# Editing an antibody Fv against a ferritin/DPS domain-containing protein

A tryptophan on a helix is the landmark of this site on the target, a ferritin/DPS domain-containing protein. The surrounding helical surface mixes hydrophobic side chains with serines and charged residues.

Target sequence: MLEQKLEEILEWLLILSLATKENHWNLRGKEFFYLHEKLDEFHEDITEYADTVAERARAREMYLAPKVSYEFSGESVSYLQVVSGIKSSLESLTMVLSGAIFNITDDLATQDVLIEIKRGVDKWLWMFTESAR

Starting antibody: VH: QVQLVQSGAEVKKPGASVKVSCKAFGYIFIDYSIHWVRQAPGQGLEWVGWIHPFIGRTNYAQKFQGRVTMTRDTSISTAYMELSRLRSDDTAVYYCARLAYEEFRLDIWGQGTMVTVSS VL: DIQMTQSPSSVSASVGDRVTIACRASESIGNYLNWYQQRPGKAPQLLIYAASNLASGVPSRFSGSGSGTDFTLTINSLQPEDFATYYCQQSLDSTFTFGGGTKLEIK

Predicted starting complex, target first:
Amino acid sequence: MLEQKLEEILEWLLILSLATKENHWNLRGKEFFYLHEKLDEFHEDITEYADTVAERARAREMYLAPKVSYEFSGESVSYLQVVSGIKSSLESLTMVLSGAIFNITDDLATQDVLIEIKRGVDKWLWMFTESAR
Amino acid sequence: QVQLVQSGAEVKKPGASVKVSCKAFGYIFIDYSIHWVRQAPGQGLEWVGWIHPFIGRTNYAQKFQGRVTMTRDTSISTAYMELSRLRSDDTAVYYCARLAYEEFRLDIWGQGTMVTVSS
Amino acid sequence: DIQMTQSPSSVSASVGDRVTIACRASESIGNYLNWYQQRPGKAPQLLIYAASNLASGVPSRFSGSGSGTDFTLTINSLQPEDFATYYCQQSLDSTFTFGGGTKLEIK
Repeated sequence: MLEQKLEEILEWLLILSLATKENHWNLRGKEFFYLHEKLDEFHEDITEYADTVAERARAREMYLAPKVSYEFSGESVSYLQVVSGIKSSLESLTMVLSGAIFNITDDLATQDVLIEIKRGVDKWLWMFTESAR
Repeated sequence: QVQLVQSGAEVKKPGASVKVSCKAFGYIFIDYSIHWVRQAPGQGLEWVGWIHPFIGRTNYAQKFQGRVTMTRDTSISTAYMELSRLRSDDTAVYYCARLAYEEFRLDIWGQGTMVTVSS
Repeated sequence: DIQMTQSPSSVSASVGDRVTIACRASESIGNYLNWYQQRPGKAPQLLIYAASNLASGVPSRFSGSGSGTDFTLTINSLQPEDFATYYCQQSLDSTFTFGGGTKLEIK
């Protein structure tokens, strides 16, 4: 169902935004200046993707009710922990997007919105994948 | 070697809870989601849910909503599944399995944990 | 949820036989379908992923085909170790669902 698919995507984006901010705050190590700034750029993009999904749903007269739960660790994180964790989260998100795009064949406007988001997600996945090497 | 090692068999009474553990070896735990699948005696495989160990996001089959909780402790590379308000039809072997993201396949499975619910 | 229907529920065959097992999805899943083999008393093992790709170490006598809603697993020239239960699983939806299984027994 379209509403459930959009809710799942929105939940991923919102939870990832919280995790990204925590990692942005709690990052330590010699890569701090570089990754600290990149995490804020990443957070800005995924927040925009979340807004786009929610507003597309509203254009379709849907009210998404994502269930967002995230437990903050309260601990410092290393460069590798951050890039590996975000990489694996993006792998999950891009596959959820692929499944939704595949299933939404009778609403080309929504499909197009999700394709645009997937291009952005895949670009960040590439960036974090290379950073995890 | 890459493997998932589960906690031992459990015998429980109806109404109790059970918590099964799944410890990962030989790979980076936060790189892979952990799925839970159960199999009642003589029956097929039934998906219970998954947890993404980095961000802690979970997804449960509708049948188990409200009774199952999946958690993890990344410091010891261990995932947990807790099932509450147990019934006799919860008697099953419970497996954990790792998701390989290419083509969403469960490529490494734990040995299984038998949970028996009897009065 | 995407429903997965396997047929037959069981099949009797002899060593050397060719066997086919069918799996049908309630809606199109593209090629997002996996097959697992489970020997008695053992955990399932991945056999085929993305409808047609053999998992590492799987003999070439196994093959998978299909896309959309209809999929088949074929075993050519059955061996004694192939007597097991086989499950299909859709991997398109994040809520994963399995077929009911097909038990392959010695005739």

All structures and outcomes here come from computation, and no affinity has been measured. Antibody residues are marked HC (heavy chain) or LC (light chain), and unmarked residues are the target's. Numbering is sequential along each chain. Each design is made from, and compared with, the best so far, called the incumbent.

## HC I55Y

Q: HC Ile55, in CDR-H2, rests against the target's Trp12 and Ile15. What happens when it becomes tyrosine?

A: The edit is predicted to be strongly deleterious and is dropped. The complex cannot be modelled reliably, so the new contacts are unknown. The ring may be too bulky for this spot.

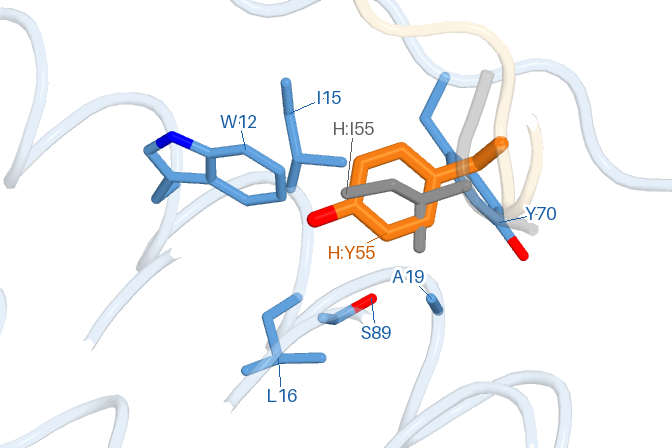
HC I55Y is shown near Trp12 and Ile15, with the old side chain gray, the new one orange and target residues blue. Throughout, dashed lines are the polar contacts of just the one model drawn; some don't hold up in repeat predictions, and the text doesn't count them.

## HC I55L

Q: What if the same HC Ile55, lying on Trp12 and Ile15, becomes leucine?

A: Predicted affinity rises, and this design becomes the incumbent. Leucine keeps both contacts and reaches Ser89, while HC Arg57 adds packing against Glu11. Moving the branch one carbon outward probably improves the fit without adding bulk.

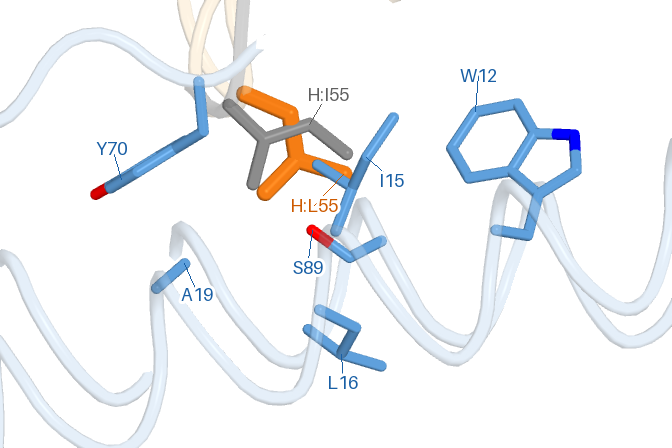
HC I55L is shown with Trp12, Ile15 and Ser89.

## HC F54W/R57T

Q: In CDR-H2, HC Phe54 touches Gly85 and Ile86, while HC Arg57 lies along Glu11, Trp12 and Ile15 and forms a salt bridge with Glu11. How do tryptophan and threonine fare in their places?

A: The pair scores below the incumbent and is discarded. HC Trp54 adds Ala19 and Ser89 to its contacts, and HC Trp50 gains Ser92 and Met95, but HC Thr57 retains only Ile15. Losing the salt bridge and the Trp12 contact may outweigh the gains, though neither edit is tested alone.

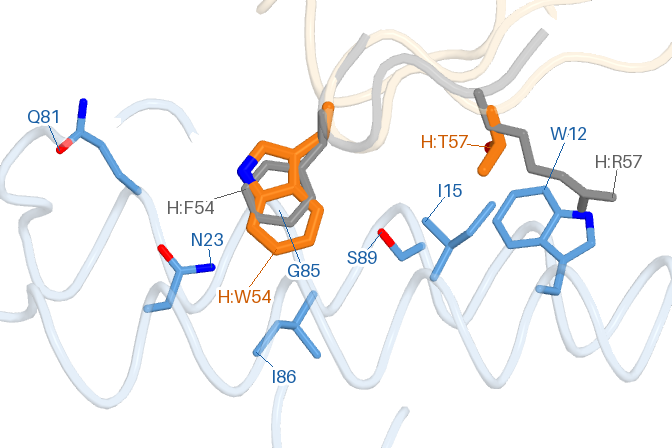
HC F54W/R57T is shown with Trp12, Ile15, Gly85, Ile86 and Ser89.

## HC H52N

Q: HC His52, in CDR-H2, contacts Trp12, Ser88 and Ser89 and hydrogen-bonds to the Ser88 backbone. What does asparagine do here?

A: It is superior by the score and is carried forward. HC Asn52 keeps the Trp12 contact and the backbone bond, and both it and HC Ser33 now hydrogen-bond to Ser92. A few contacts shift elsewhere, including the loss of a bond from LC Ser94 to Glu8. The compact amide seems to suit this serine-rich stretch by allowing a polar network around Ser92.

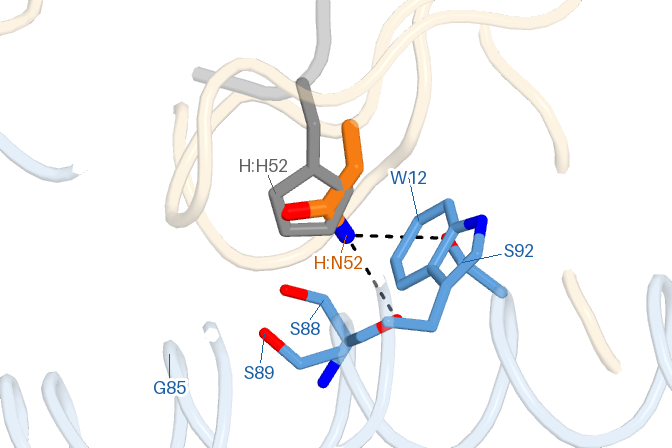
HC H52N is shown with Trp12, Ser88, Ser89 and Ser92.

## HC D31S/LC T95P

Q: HC Asp31, in CDR-H1, forms a salt bridge with Lys87, and LC Thr95, in CDR-L3, has no consistent target contact. What follows from changing them to serine and proline?

A: The combination is predicted to be beneficial, so both edits join the incumbent. HC Ser31 hydrogen-bonds to Lys87, and LC Pro95 stays off the target. HC Asn52 gains another bond to Ser88, and HC Tyr101 reaches Met95. Serine might let the heavy chain settle better, or proline might stiffen its loop, but their effects cannot be separated.

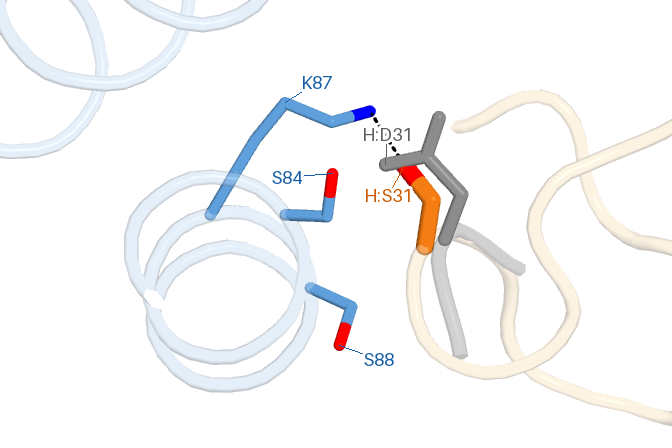
HC D31S is shown with Ser84, Lys87 and Ser88.

## HC L55Y/LC L92I

Q: HC Leu55 now nestles among Trp12, Ile15, Leu16 and Ser89, and LC Leu92, in CDR-L3, leans on Phe102. How do tyrosine and isoleucine compare?

A: Predicted affinity falls, and neither is kept. LC Ile92 still meets Phe102, but HC Tyr55 leaves Trp12 and Ile15 to lie on Leu16, Ala19 and Ser89. Given the earlier tyrosine result, a poor fit of the ring is the likelier cause.

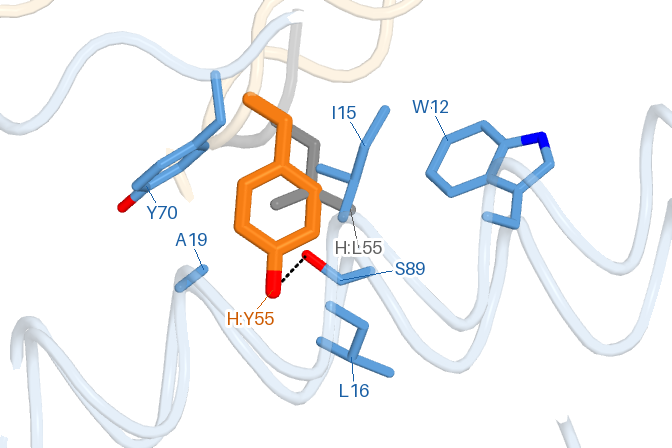
HC L55Y is shown with Trp12, Ile15, Leu16 and Ala19.

## LC A55Q

Q: LC Ala55, in CDR-L2, makes no lasting contact with the target. What is the effect of glutamine?

A: The edit is predicted to be neutral, and the incumbent stands. Glutamine finds no target partner either, which probably explains the result.

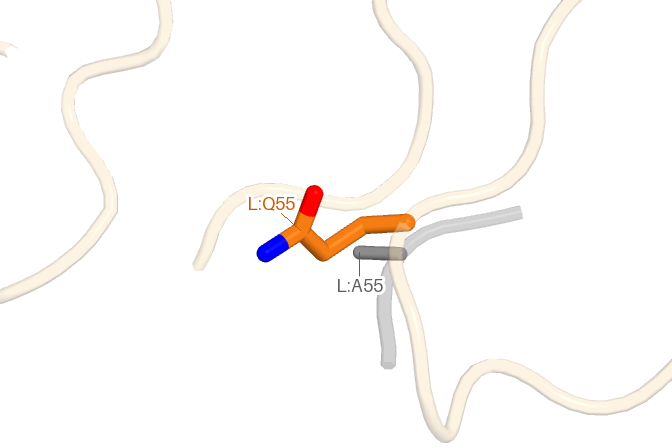
LC A55Q is shown with no target residue close enough to draw.

## HC I30V/LC A55Q

Q: HC Ile30, in CDR-H1, touches Gln81, Ser84 and Gly85, and its backbone hydrogen-bonds to Ser88. What if it becomes valine while the noncontacting LC Ala55 again becomes glutamine?

A: The design scores about level with the incumbent and is not adopted. Valine gives up Gln81 but keeps the other contacts, including the backbone bond. Isoleucine's extra carbon appears to matter little.

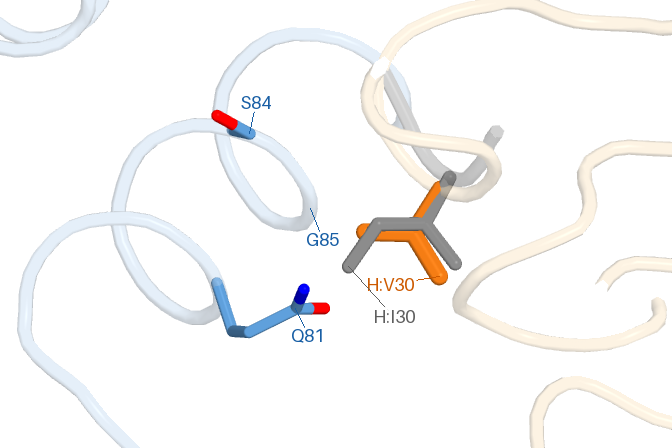
HC I30V is shown with Gln81, Ser84 and Gly85.

## HC N52H/LC S94T

Q: HC Asn52 touches Trp12 and bonds to Ser88 and Ser92, while LC Ser94, in CDR-L3, now has no stable partner. How do histidine and threonine perform?

A: They are inferior by the score and are set aside. HC His52 bonds to Ser88 and the Ser89 backbone, but neither it nor HC Ser33 bonds to Ser92. The link from HC Ser31 to Lys87 also goes, and LC Thr94 only grazes Lys5 and Glu8. As the reversal of HC H52N, this points toward the Ser92 network.

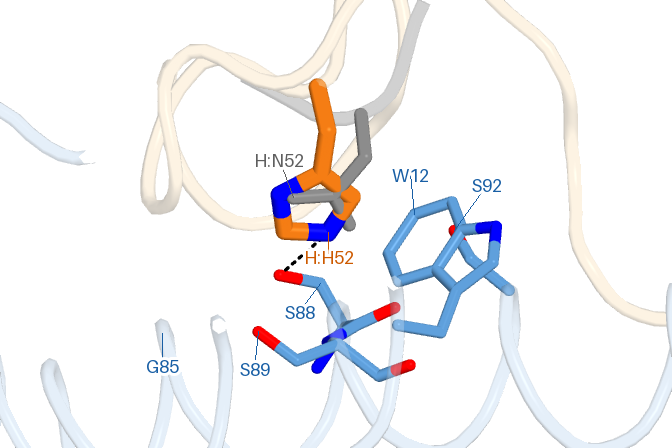
HC N52H is shown with Trp12, Ser88, Ser89 and Ser92.

## HC S31D/L55I

Q: HC Ser31 bonds to Lys87, and HC Leu55 contacts Trp12, Ile15, Leu16 and Ser89. What happens when both return to their starting residues?

A: This design scores below the incumbent, which stays. HC Asp31 regains its salt bridge and touches Ser84, while HC Ile55 loses Leu16 and Ser89. The reduced packing fits the earlier advantage of leucine, though aspartate's share is unknown.

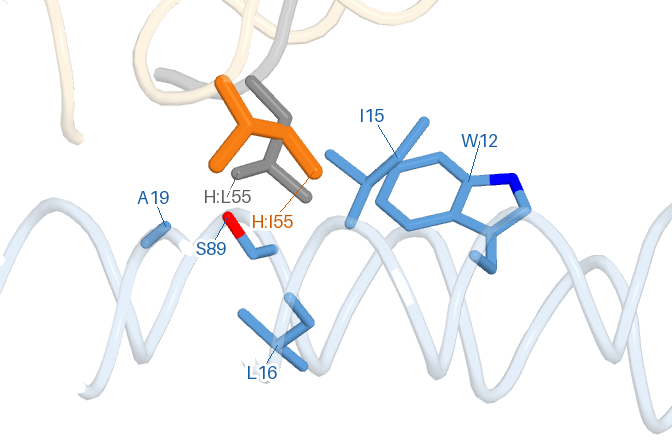
HC L55I is shown with Trp12, Ile15, Leu16 and Ser89.

## HC F54S

Q: HC Phe54 now lies against Gly85. What comes of exchanging its ring for serine?

A: Predicted affinity is about unchanged, and phenylalanine remains. Serine still touches Gly85 and hydrogen-bonds to its backbone and to Ser89, while HC Asn52 loses one bond to Ser88. The new polar contacts may offset what is lost.

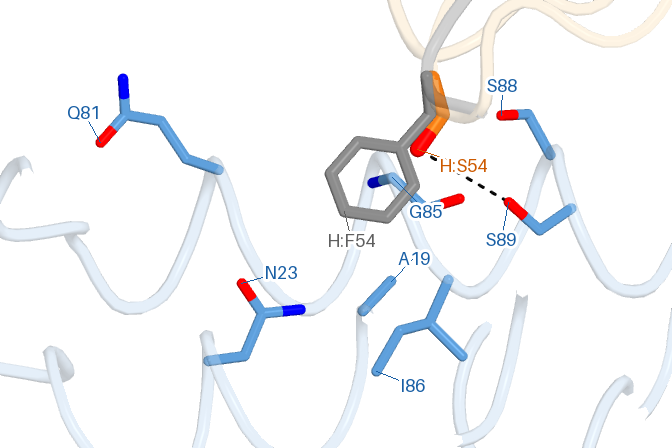
HC F54S is shown with Gly85, Ser88 and Ser89.

## LC F96V

Q: LC Phe96, in CDR-L3, sits against Met95. How does valine fare?

A: The edit is predicted to be deleterious and is dropped. Valine has no consistent target contact, and HC Arg57 loses its packing against Glu11, although LC Glu27 picks up Phe102. Valine is probably too short to replace the ring's contact with methionine.

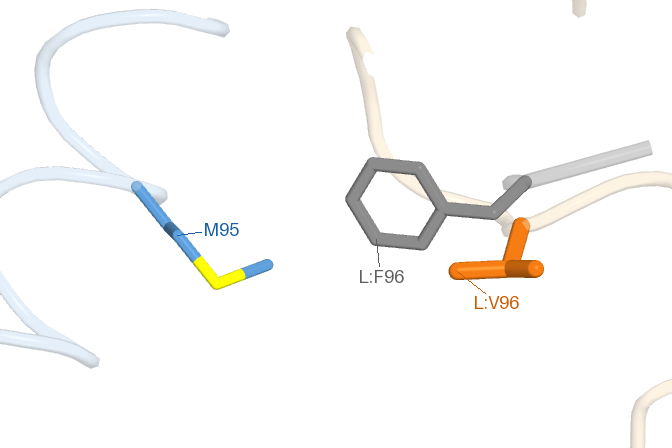
LC F96V is shown with Met95.

## HC R57D/Y101R

Q: HC Arg57 pairs with Glu11 and covers Trp12 and Ile15, while HC Tyr101, in CDR-H3, contacts Glu91, Thr94, Met95 and Leu125. What do aspartate and arginine do in their places?

A: Predicted affinity falls sharply, and both are rejected. HC Asp57 keeps Trp12 and Ile15 but puts a negative charge beside Glu11. HC Arg101 touches Glu91 and Thr129, loses the other contacts and approaches the positive Arg133. Repulsion at either site could contribute, as could the lost packing.

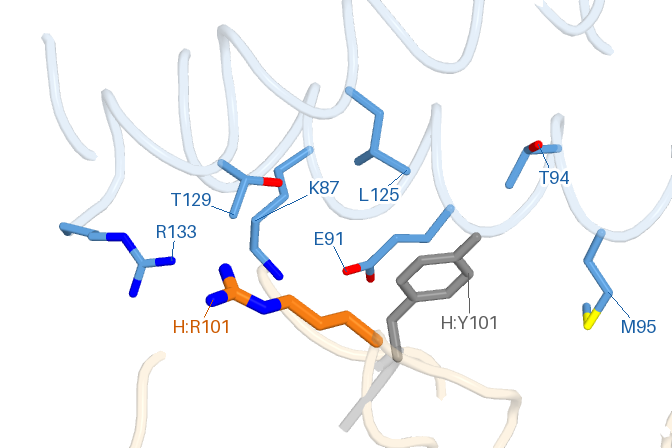
HC Y101R is shown with Glu91, Met95, Thr129 and Arg133.

## HC N52S

Q: HC Asn52 bonds to Ser88 and Ser92 beside Trp12. What happens with serine, another small polar residue?

A: Serine is inferior by the score, so asparagine stays. HC Ser52 touches Trp12 but makes none of those bonds, and HC Ser31 and HC Ser33 lose theirs to Lys87 and Ser92. The network seems to need the amide's reach as well as its polarity.

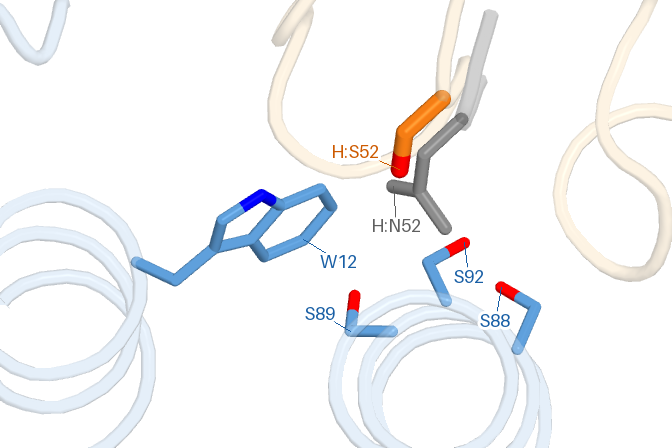
HC N52S is shown with Trp12, Ser88 and Ser92.

## HC I30R

Q: HC Ile30 lies over Gln81, Ser84 and Gly85, with its backbone bonded to Ser88. How does arginine compare?

A: The two score about the same, and isoleucine is retained. Arginine gives up Ser84 and Gly85, but touches Gln81 and bonds to its backbone. The Ser88 bond persists, which may explain why this position tolerates different side chains.

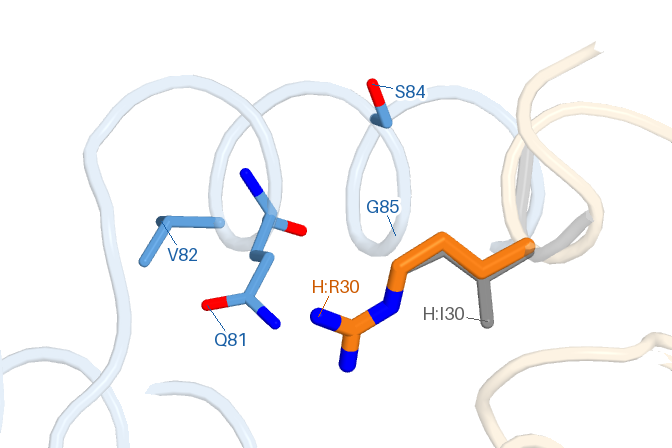
HC I30R is shown with Gln81, Ser84 and Gly85.

## HC L55I/LC D93L

Q: HC Leu55 contacts Trp12, Ile15, Leu16 and Ser89, and LC Asp93, in CDR-L3, hydrogen-bonds to Asn103. What results from isoleucine and leucine, respectively?

A: The pair is predicted to be neutral and is not carried forward. HC Ile55 loses Ser89, LC Leu93 trades the hydrogen bond for packing against Gly99 and Phe102, and a few contacts disappear elsewhere. The new packing may compensate for isoleucine, but LC D93L is never tested alone.

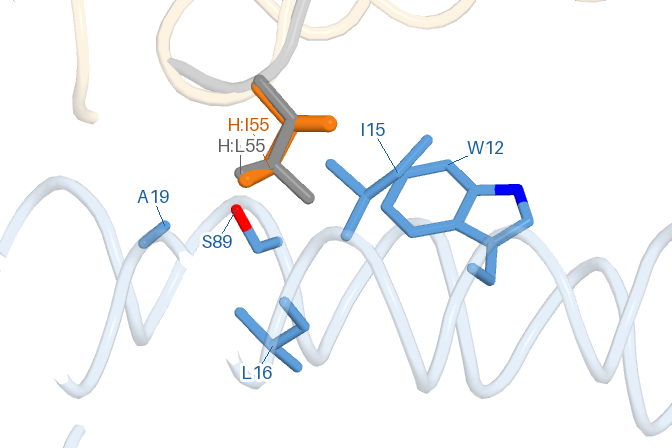
HC L55I is shown with Trp12, Ile15, Leu16 and Ser89.

## The final design

The best design carries HC D31S/H52N/I55L and LC T95P. It scores far above the start, and its interface is predicted with confidence.

Final sequence: VH: QVQLVQSGAEVKKPGASVKVSCKAFGYIFISYSIHWVRQAPGQGLEWVGWINPFLGRTNYAQKFQGRVTMTRDTSISTAYMELSRLRSDDTAVYYCARLAYEEFRLDIWGQGTMVTVSS VL: DIQMTQSPSSVSASVGDRVTIACRASESIGNYLNWYQQRPGKAPQLLIYAASNLASGVPSRFSGSGSGTDFTLTINSLQPEDFATYYCQQSLDSPFTFGGGTKLEIK

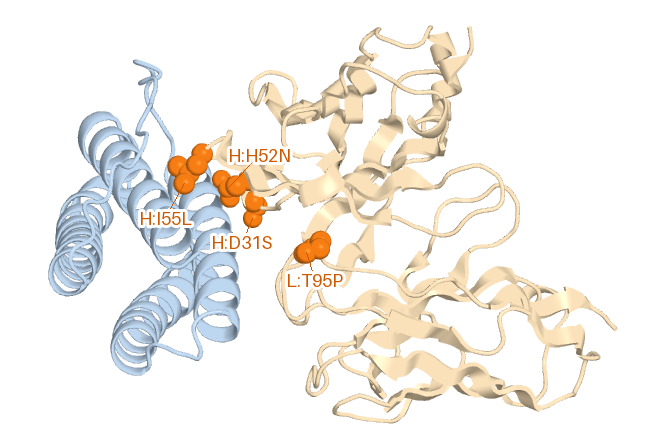
The whole final complex is shown with the target pale blue, the binder pale orange and the side chains that differ from the start as orange spheres.

## What this target wants from a binder

The clearest predicted preferences lie in CDR-H2. The predictions favor leucine at HC 55, fitted among Trp12, Ile15, Leu16 and Ser89, and asparagine at HC 52, bonding to Ser88 and joining HC Ser33 at Ser92. They also favor keeping the ring of LC Phe96 on Met95, which HC Leu99, HC Tyr101 and HC Phe104 help to surround. Arginine at HC 57, opposite Glu11, and tyrosine at HC 101 look worth keeping, although that evidence comes from paired edits.

There is more freedom at HC 30, whose hydrogen bond to Ser88 comes from the backbone, at HC 54, where serine matches phenylalanine, and at LC 55, which lies off the interface. The predictions argue against tyrosine at HC 55, histidine or serine at HC 52, shortening LC 96 to valine, and placing like charges beside Glu11 and Arg133.